Mutating a minibinder against ureidoglycolate lyase

The starting design is a 93-residue minibinder modelled against ureidoglycolate lyase from Bacillota. Every structure and outcome here reflects how a computational model sees the interface, and none is a lab measurement.

Target sequence: MKLVRIERDGKAIWGVLKGDEVLTLAKAPYEELDFDGGRLPLEQCRLLAPCEPTKIICVGKNYYDHAMEMGEGVPDRPILFIKAPNTVNHPEGEVSAPGFVERLDYEGELAFVVKKRAKNVKAEEYGDYILGYTCLNDVTARDIQKSDGQWSRGKSMDGFAPIGPLVTDEVNGSDLKIETRLNGKTVQSSRTSLFMTKIPALMEFITASMTLEPGDVVTTGTPAGIGAMQPGDVVEVEIEGIGTLRNYIR

Starting binder: EEEEEEEEEEEEDGEGGLFGKIAKKLAKKFAKEGLVFDASEFTAEDVKLMLKNMPKYSDRFRKFVKEELGMSDEEFEEYAEEIAEAFLEELKQ

Folding the sequences together gives this model.
Amino acid sequence: MKLVRIERDGKAIWGVLKGDEVLTLAKAPYEELDFDGGRLPLEQCRLLAPCEPTKIICVGKNYYDHAMEMGEGVPDRPILFIKAPNTVNHPEGEVSAPGFVERLDYEGELAFVVKKRAKNVKAEEYGDYILGYTCLNDVTARDIQKSDGQWSRGKSMDGFAPIGPLVTDEVNGSDLKIETRLNGKTVQSSRTSLFMTKIPALMEFITASMTLEPGDVVTTGTPAGIGAMQPGDVVEVEIEGIGTLRNYIR
Amino acid sequence: EEEEEEEEEEEEDGEGGLFGKIAKKLAKKFAKEGLVFDASEFTAEDVKLMLKNMPKYSDRFRKFVKEELGMSDEEFEEYAEEIAEAFLEELKQ
Repeated sequence: MKLVRIERDGKAIWGVLKGDEVLTLAKAPYEELDFDGGRLPLEQCRLLAPCEPTKIICVGKNYYDHAMEMGEGVPDRPILFIKAPNTVNHPEGEVSAPGFVERLDYEGELAFVVKKRAKNVKAEEYGDYILGYTCLNDVTARDIQKSDGQWSRGKSMDGFAPIGPLVTDEVNGSDLKIETRLNGKTVQSSRTSLFMTKIPALMEFITASMTLEPGDVVTTGTPAGIGAMQPGDVVEVEIEGIGTLRNYIR
Repeated sequence: EEEEEEEEEEEEDGEGGLFGKIAKKLAKKFAKEGLVFDASEFTAEDVKLMLKNMPKYSDRFRKFVKEELGMSDEEFEEYAEEIAEAFLEELKQ
């Protein structure tokens, strides 16, 4: 099943993607699919990020090749951080940094959207709490992240979490090709099987400390190959079985 | 009279022995970097991809390949599959 959010007449509407049509839903699909009878051609829809999170939980250094790229050791467990909800950005959306940012980086990531309230979830039960998987770009003001000594500002500027183009349960996150392209050229290429902390363990780890709510997003880290983006660049994150998330740097 | 000589077979495990030595050095490098592998979680293809990416994106790792393994980037990539297999075998011990 492939879920989308679309914008129509100033309103966000959830739908199920079937072929080249969107079957609209009366409400968010967290508990049930409540079809309202509407159908729209996909080509006439403007896609939105397929989530409205209260928080986005992020993982640093969760790929072995990226951990080797960064150096300075890795703790026995992943480093968690948060991107604030103001960061949510849409497929085909624009990303621009405040003028004082000197280096703006891409980080292509697999993310999942939480289906129902999750606290103290056991690793073997993790799938019961996932609505589906999507692409995310963990856009980072790298110079600010470094100079601040903690990551809230560098990770949470407006629009710094493009998410989409859809959420699907037709894959799980265990072994998917993930690719980031900058202006059509591949700059990250890896597989999610290289996670240092796999999704079941990650869910258990996160929910031991904090409750995840329906619509919250967990993003699983980025592979090696992070790098800078410049105004005018086009960045794409593509994940096997999901699709391509494309954004424009301004 | 027919003498049966006991032939002393010298098994030269050329590339296999070399890859075993490379695998040990690689495991030591990962340990030094604080990277812990659970070999049961990964296939040889996973490790091969990782090994192709590491010298591409890490000057430190590229230096390790040249100076500690004695290999060019081209040689390391050429044998990435054999190195990955040997590395996984090293970790299972």

The binder's second, third and fourth helices, plus a connecting loop, gather around the target helix carrying Tyr64, Asp65, Met68 and Glu69. The third helix also reaches the target's strand at Val187 to Arg191, the nearby Ser193 and Leu194, and a loop at Ala224 and Gly225. Each round mutates the running best, initially this design.

Round 1. F30Y/Y57L. Binder Phe30 rests on target Met68. Binder Tyr57, in the third helix, lies against target Glu69, Ala224 and Gly225 and hydrogen-bonds to the Val187 backbone. Per the model, the pair probably impairs recognition severely. No reliable pose emerges. Leucine lacks tyrosine's reach and hydroxyl, a plausible cause, though the added polarity at 30 could also matter.

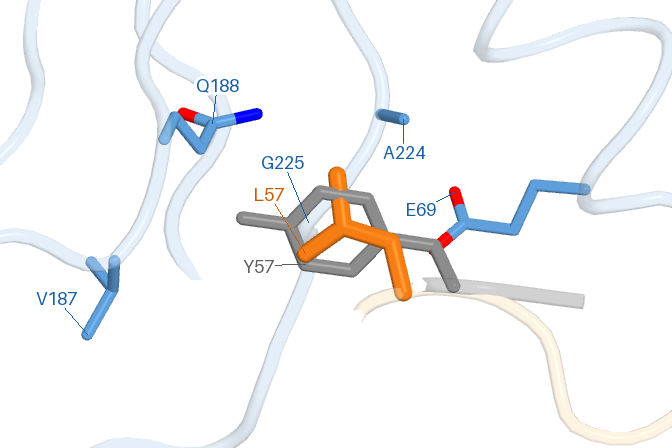
Y57L near target Glu69, Val187 and Ala224, with the old side chain gray, the new one orange and target residues blue. The close-ups each come from a single predicted structure, whose polar contacts are dashed; the text follows the consensus of the predictions, so the two can differ.

Round 2. F37T/Y57I. Binder Phe37, in the loop, touches target Tyr64, and Tyr57 bonds to the target strand. The predicted takeaway: binding deteriorates sharply. The model cannot place the binder with confidence, perhaps because two short, branched side chains cannot cover what the rings did.

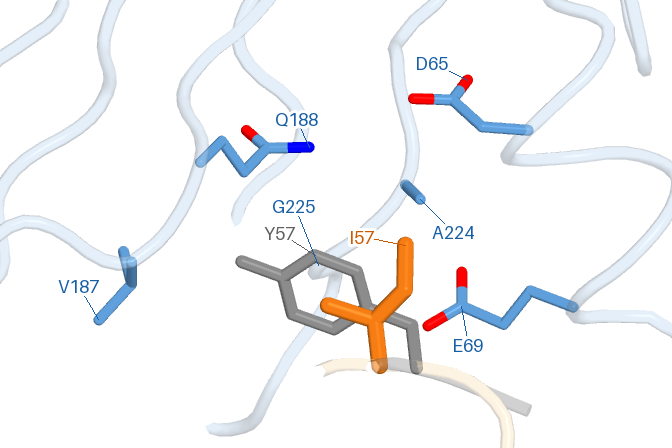
Y57I near target Glu69, Val187 and Gly225.

Round 3. F42K/R60G. The binder's loop residue Phe42 spans target Tyr64 and Leu194, while Arg60, in its fourth helix, hydrogen-bonds to the target's Met68 backbone. This form is predicted to grip far less tightly, and its position is uncertain. Lysine may bring charge into a greasy patch, and glycine may loosen the helix.

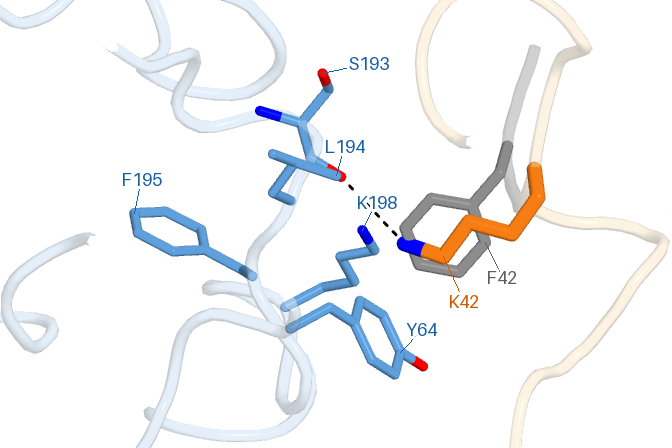
F42K near target Tyr64, Leu194 and Lys198.

Round 4. K29D/G34D. Lys29, in the binder's second helix, has no lasting target contact, and Gly34 only grazes target Val74. The variant is expected to bind much more weakly than the running best. No dependable complex forms, which the contacts do not explain. The loop may need a backbone turn that glycine makes easily.

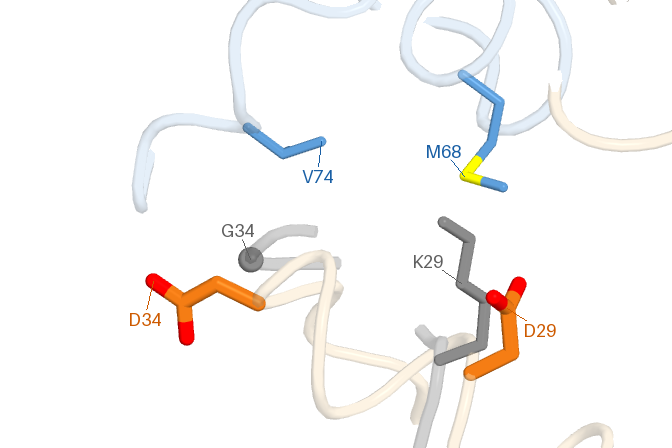
G34D and K29D with target Met68 and Val74.

Round 5. F42I/L49K. Binder Phe42 meets target Tyr64 and Leu194, and Leu49, in the third helix, sits on target Ser190, Arg191 and Leu194. Given these mutations, the binder is predicted to bind far worse. It finds no convincing pose. Lysine beside the target's Arg191 could be repelled, and both changes may disturb the cover over Leu194.

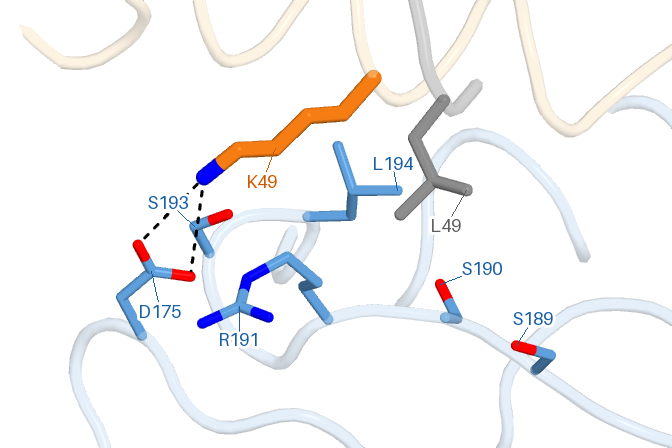
L49K near target Ser190, Arg191 and Leu194.

Round 6. F42M/K48A/Y57K. Binder Phe42 leans on target Tyr64 and Leu194, Lys48 makes no regular contact, and Tyr57 reaches the target's Ala224 loop. So, against the running best, the variant is predicted to bind far more weakly. Its placement is unresolved. Lysine might pair with target Glu69 but lacks a ring's flat surface; any of the three changes could be responsible.

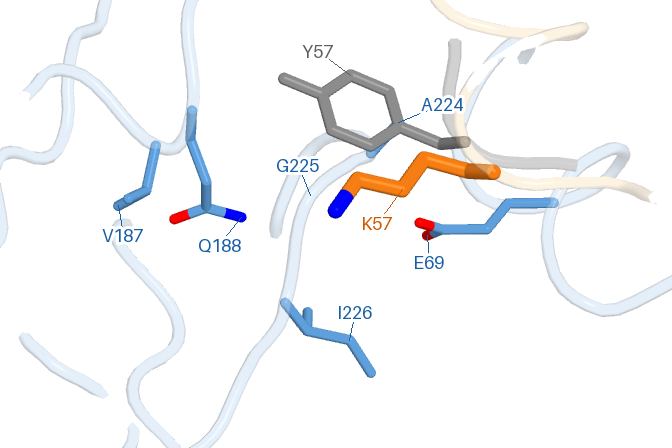
Y57K near target Glu69, Ala224 and Gly225.

Round 7. K29T/F30M. Binder Lys29 stays off the target, while neighbouring Phe30 presses on target Met68. Per the model, recognition probably suffers heavily. There is no trustworthy pose. Methionine may make a poorer wall for Met68 than a rigid ring, and threonine may weaken the helix.

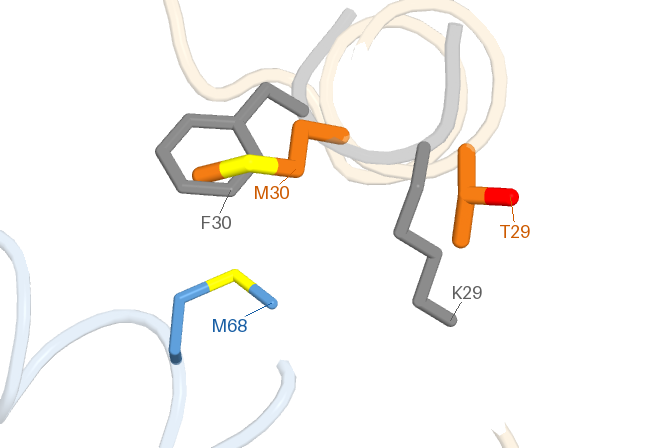
F30M and K29T with target Met68.

Round 8. F37L/Y57R. Binder Phe37 contacts target Tyr64, and Tyr57 contacts target Glu69 and the Ala224 loop. The computed takeaway: binding deteriorates greatly. The binder has no settled position. Leucine stays hydrophobic and arginine can donate hydrogen bonds, so ring shape may matter at one or both sites.

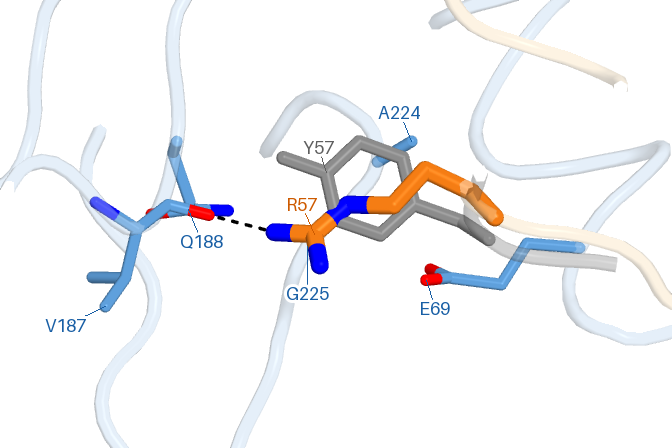
Y57R near target Glu69, Val187 and Ala224.

Round 9. D46N/R60D. Asp46, in the binder's third helix, hydrogen-bonds to target Ser193 and touches Leu194, but lies near the like-charged target Asp175. Binder Arg60 bonds to the target's Met68 backbone. This form is predicted to grip more tightly and becomes the running best. Asn46 still touches Leu194, though the Ser193 bond is absent in this model. Asp60 leaves the interface, while binder Ser58 now contacts Met68 and bonds to its backbone, and binder Phe42 slips off Leu194. Relief of charge repulsion is a plausible reason, but neither mutation is tested alone.

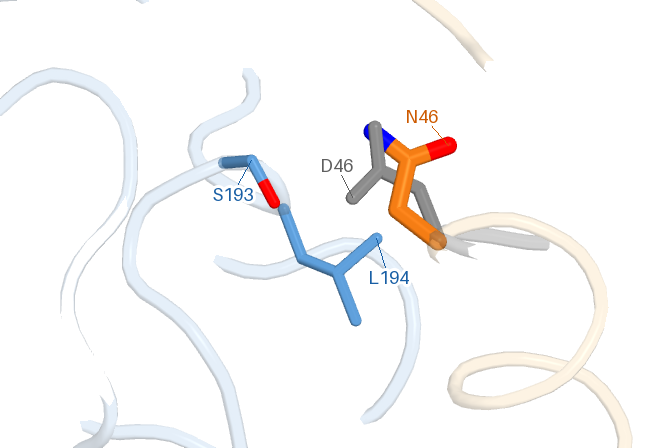
D46N near target Ser193 and Leu194.

Round 10. F37G/N53F. Binder Phe37 rests on target Tyr64. Asn53, in the binder's third helix, hydrogen-bonds to target Asp65 and the Ser189 backbone. The variant is predicted to show far weaker binding than the running best. No credible pose results. Glycine removes a packing surface, and phenylalanine cannot make the side-chain bonds linking two target segments.

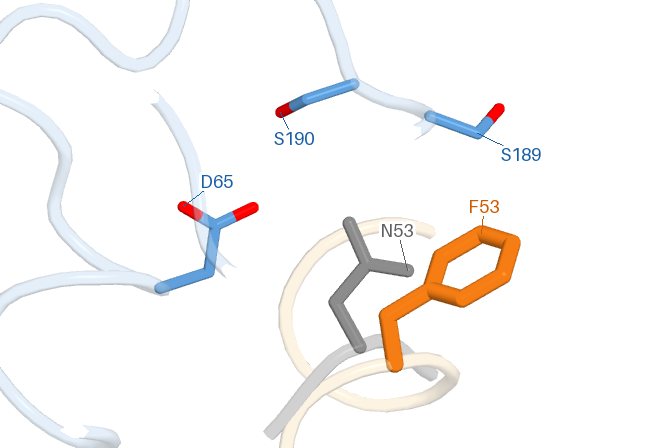
N53F, overlaid on the earlier design's pose, near target Asp65 and Ser189.

Round 11. E33L/E41Q. Glu33, in the binder's second helix, touches target Met68, and loop residue Glu41 lies against target Lys198. With these mutations, the binder is expected to bind much worse. It does keep a pose: both contacts persist, and Leu33 adds a backbone-to-backbone hydrogen bond with target Val74. Binder Leu35 and Phe42 gain contact with Met68 and Leu194 respectively, while Leu49 loses Leu194 and Ser58 loses Met68. Weaker attraction to Lys198 may contribute, but the contacts hardly explain so large a drop.

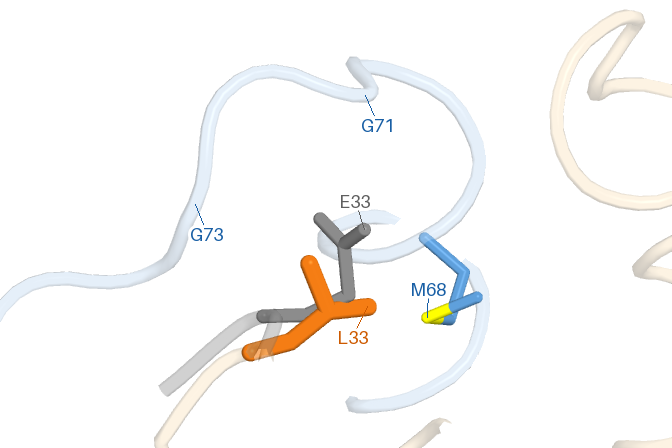
E33L near target Met68, Gly71 and Gly73.

Round 12. N46H/M54A. Binder Asn46 touches target Leu194, and Met54, in the third helix, nestles among target Tyr64, Asp65 and Met68. Versus the running best, the variant is expected to bind far more weakly. The model offers no firm placement. Alanine probably leaves a central cavity, and histidine may crowd its site.

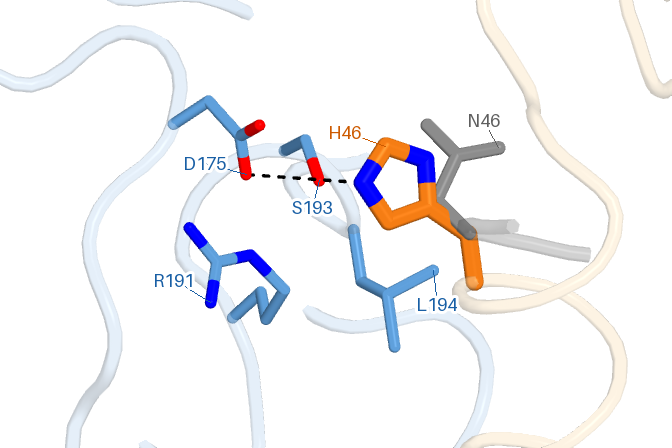
N46H near target Asp175, Ser193 and Leu194.

Round 13. L49Y/Y57N. Binder Leu49 covers target Ser190, Arg191 and Leu194, and Tyr57 covers target Glu69, Ala224 and Gly225. Per the model, the pair probably impairs recognition badly. The pose becomes unreliable. Tyrosine may be too bulky at 49, and asparagine too short at 57.

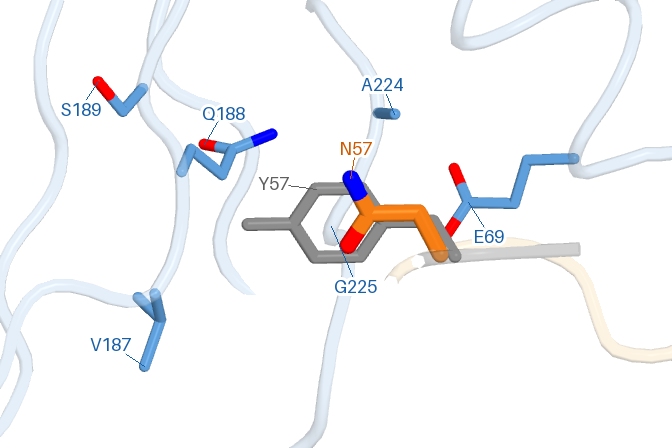
Y57N, overlaid on the earlier design's pose, near target Glu69, Val187 and Ala224.

Round 14. E33Y/P55V. Binder Glu33 touches target Met68, while Pro55, in the third helix, has no consistent target contact. The predicted takeaway: binding improves, and both mutations carry forward. Tyr33 contacts target Met68 and Gly71 and makes a backbone hydrogen bond with Val74; Val55 stays off the target. Leu33 made that bond too, so it cannot alone explain the gain. The ring's coverage of the glycine-rich target loop may help, as may removing a helical proline.

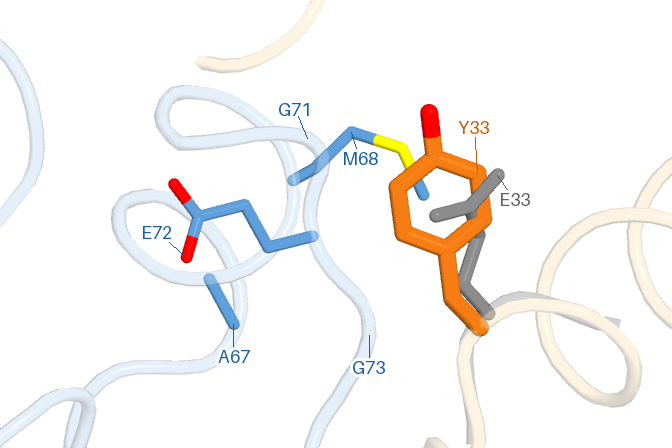
E33Y near target Met68, Gly71 and Gly73.

Round 15. K29E/F42M/S58A. Binder Lys29 lacks a stable contact, and Phe42 here touches target Tyr64 and Leu194. Ser58, in a binder loop, contacts target Met68 and bonds to its backbone. This form is predicted to grip more tightly and replaces the running best. Glu29 remains off the target, Met42 touches only Tyr64, and Ala58 keeps the Met68 contact without the bond. Binder Tyr33 gains target Gly73, and Met54 gains contact with Tyr64. Closer seating may be the reason, though no single mutation can be credited. F42M also appeared in round 6, which suggests that its companions caused that loss.

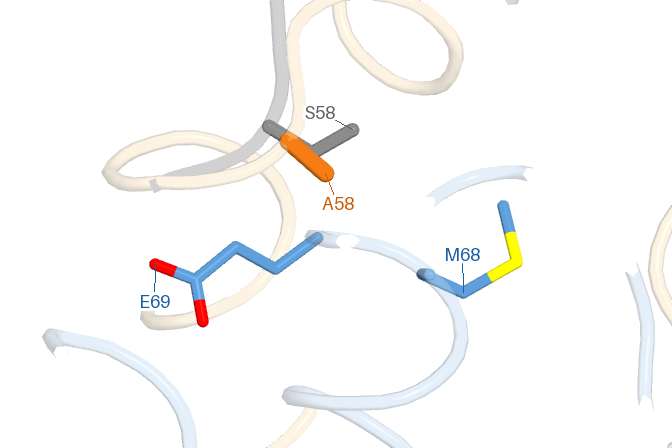
S58A near target Met68 and Glu69.

Round 16. N53L/Y57L. Binder Asn53 hydrogen-bonds to target Asp65 and the Ser189 backbone, and Tyr57 to the Val187 backbone. The variant is expected to bind far more weakly than the running best. No believable complex appears. Leucine side chains can make none of these bonds, which probably releases the helix from the target strand.

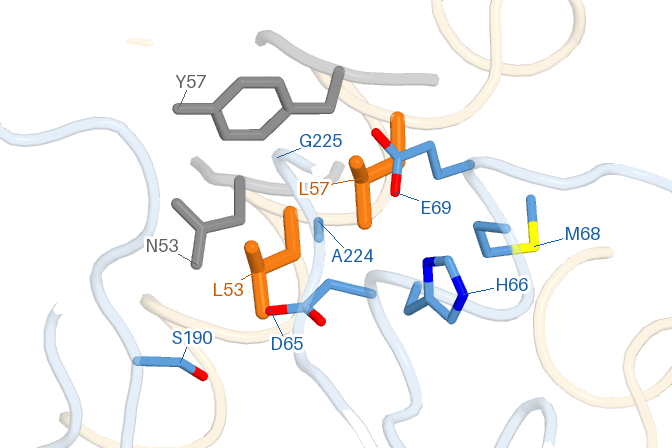
Y57L and N53L, overlaid on the earlier design's pose, near target Asp65, Glu69 and Ala224.

Round 17. F37H/A58Q. Binder Phe37 lies on target Tyr64, and Ala58 on target Met68. Given this pair, the binder is predicted to bind far worse. Its position is again uncertain. Histidine may be too polar beside Tyr64, and glutamine too large where serine and alanine fit.

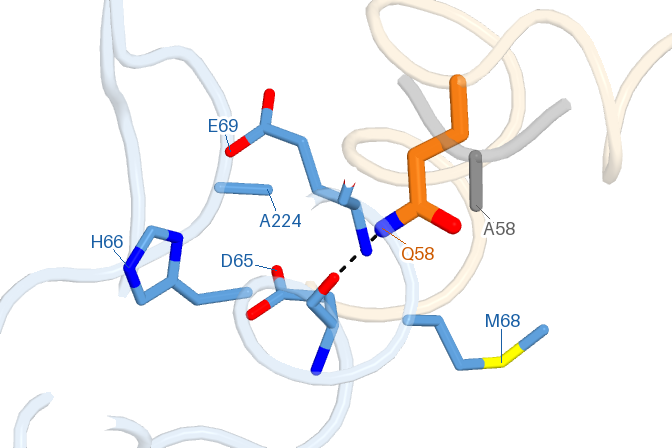
A58Q near target Asp65, Met68 and Glu69.

The best design comes from round 15 and carries K29E/E33Y/F42M/D46N/P55V/S58A/R60D. Its interface is modelled with confidence, and its predicted binding is far better than the starting design's.

Final binder: EEEEEEEEEEEEDGEGGLFGKIAKKLAKEFAKYGLVFDASEMTAENVKLMLKNMVKYADDFRKFVKEELGMSDEEFEEYAEEIAEAFLEELKQ

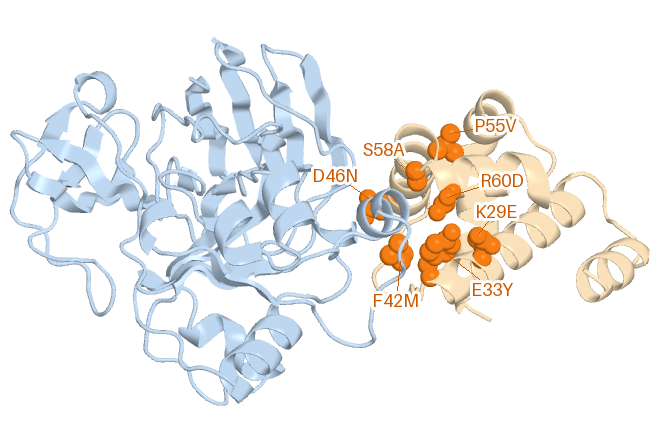
The final complex, with the target pale blue, the binder pale orange and side chains that differ from the start shown as orange spheres.

The predictions favor a largely hydrophobic enclosure around target Tyr64 and Met68. Binder Phe37, Met42 and Met50 meet Tyr64; Phe30, Tyr33, Ala58 and Phe61 meet Met68; and Leu35 and Met54 touch both. The binder's Val36 backbone adds a hydrogen bond to Tyr64. Rings are favored at 30, 33 and 37, a small side chain at 58, and leucine at 49 against target Leu194.

They also favor precise polar contacts from the binder: Asn53 bridging target Asp65 and Ser189, Tyr57 reaching the Val187 backbone, and neutral Asn46 bonding to Ser193 in the final model without bringing charge near Asp175. Glu41 beside target Lys198 seems worth keeping, while binder Arg60 appears dispensable.

The predictions argue against replacing binder Tyr57, Phe37, Asn53, Phe30 or Gly34, shrinking Met54, or putting lysine at 42 or 49. Every round changes several residues together, so these preferences remain inferences, best supported at 57 and 37, where every replacement accompanies a large predicted loss.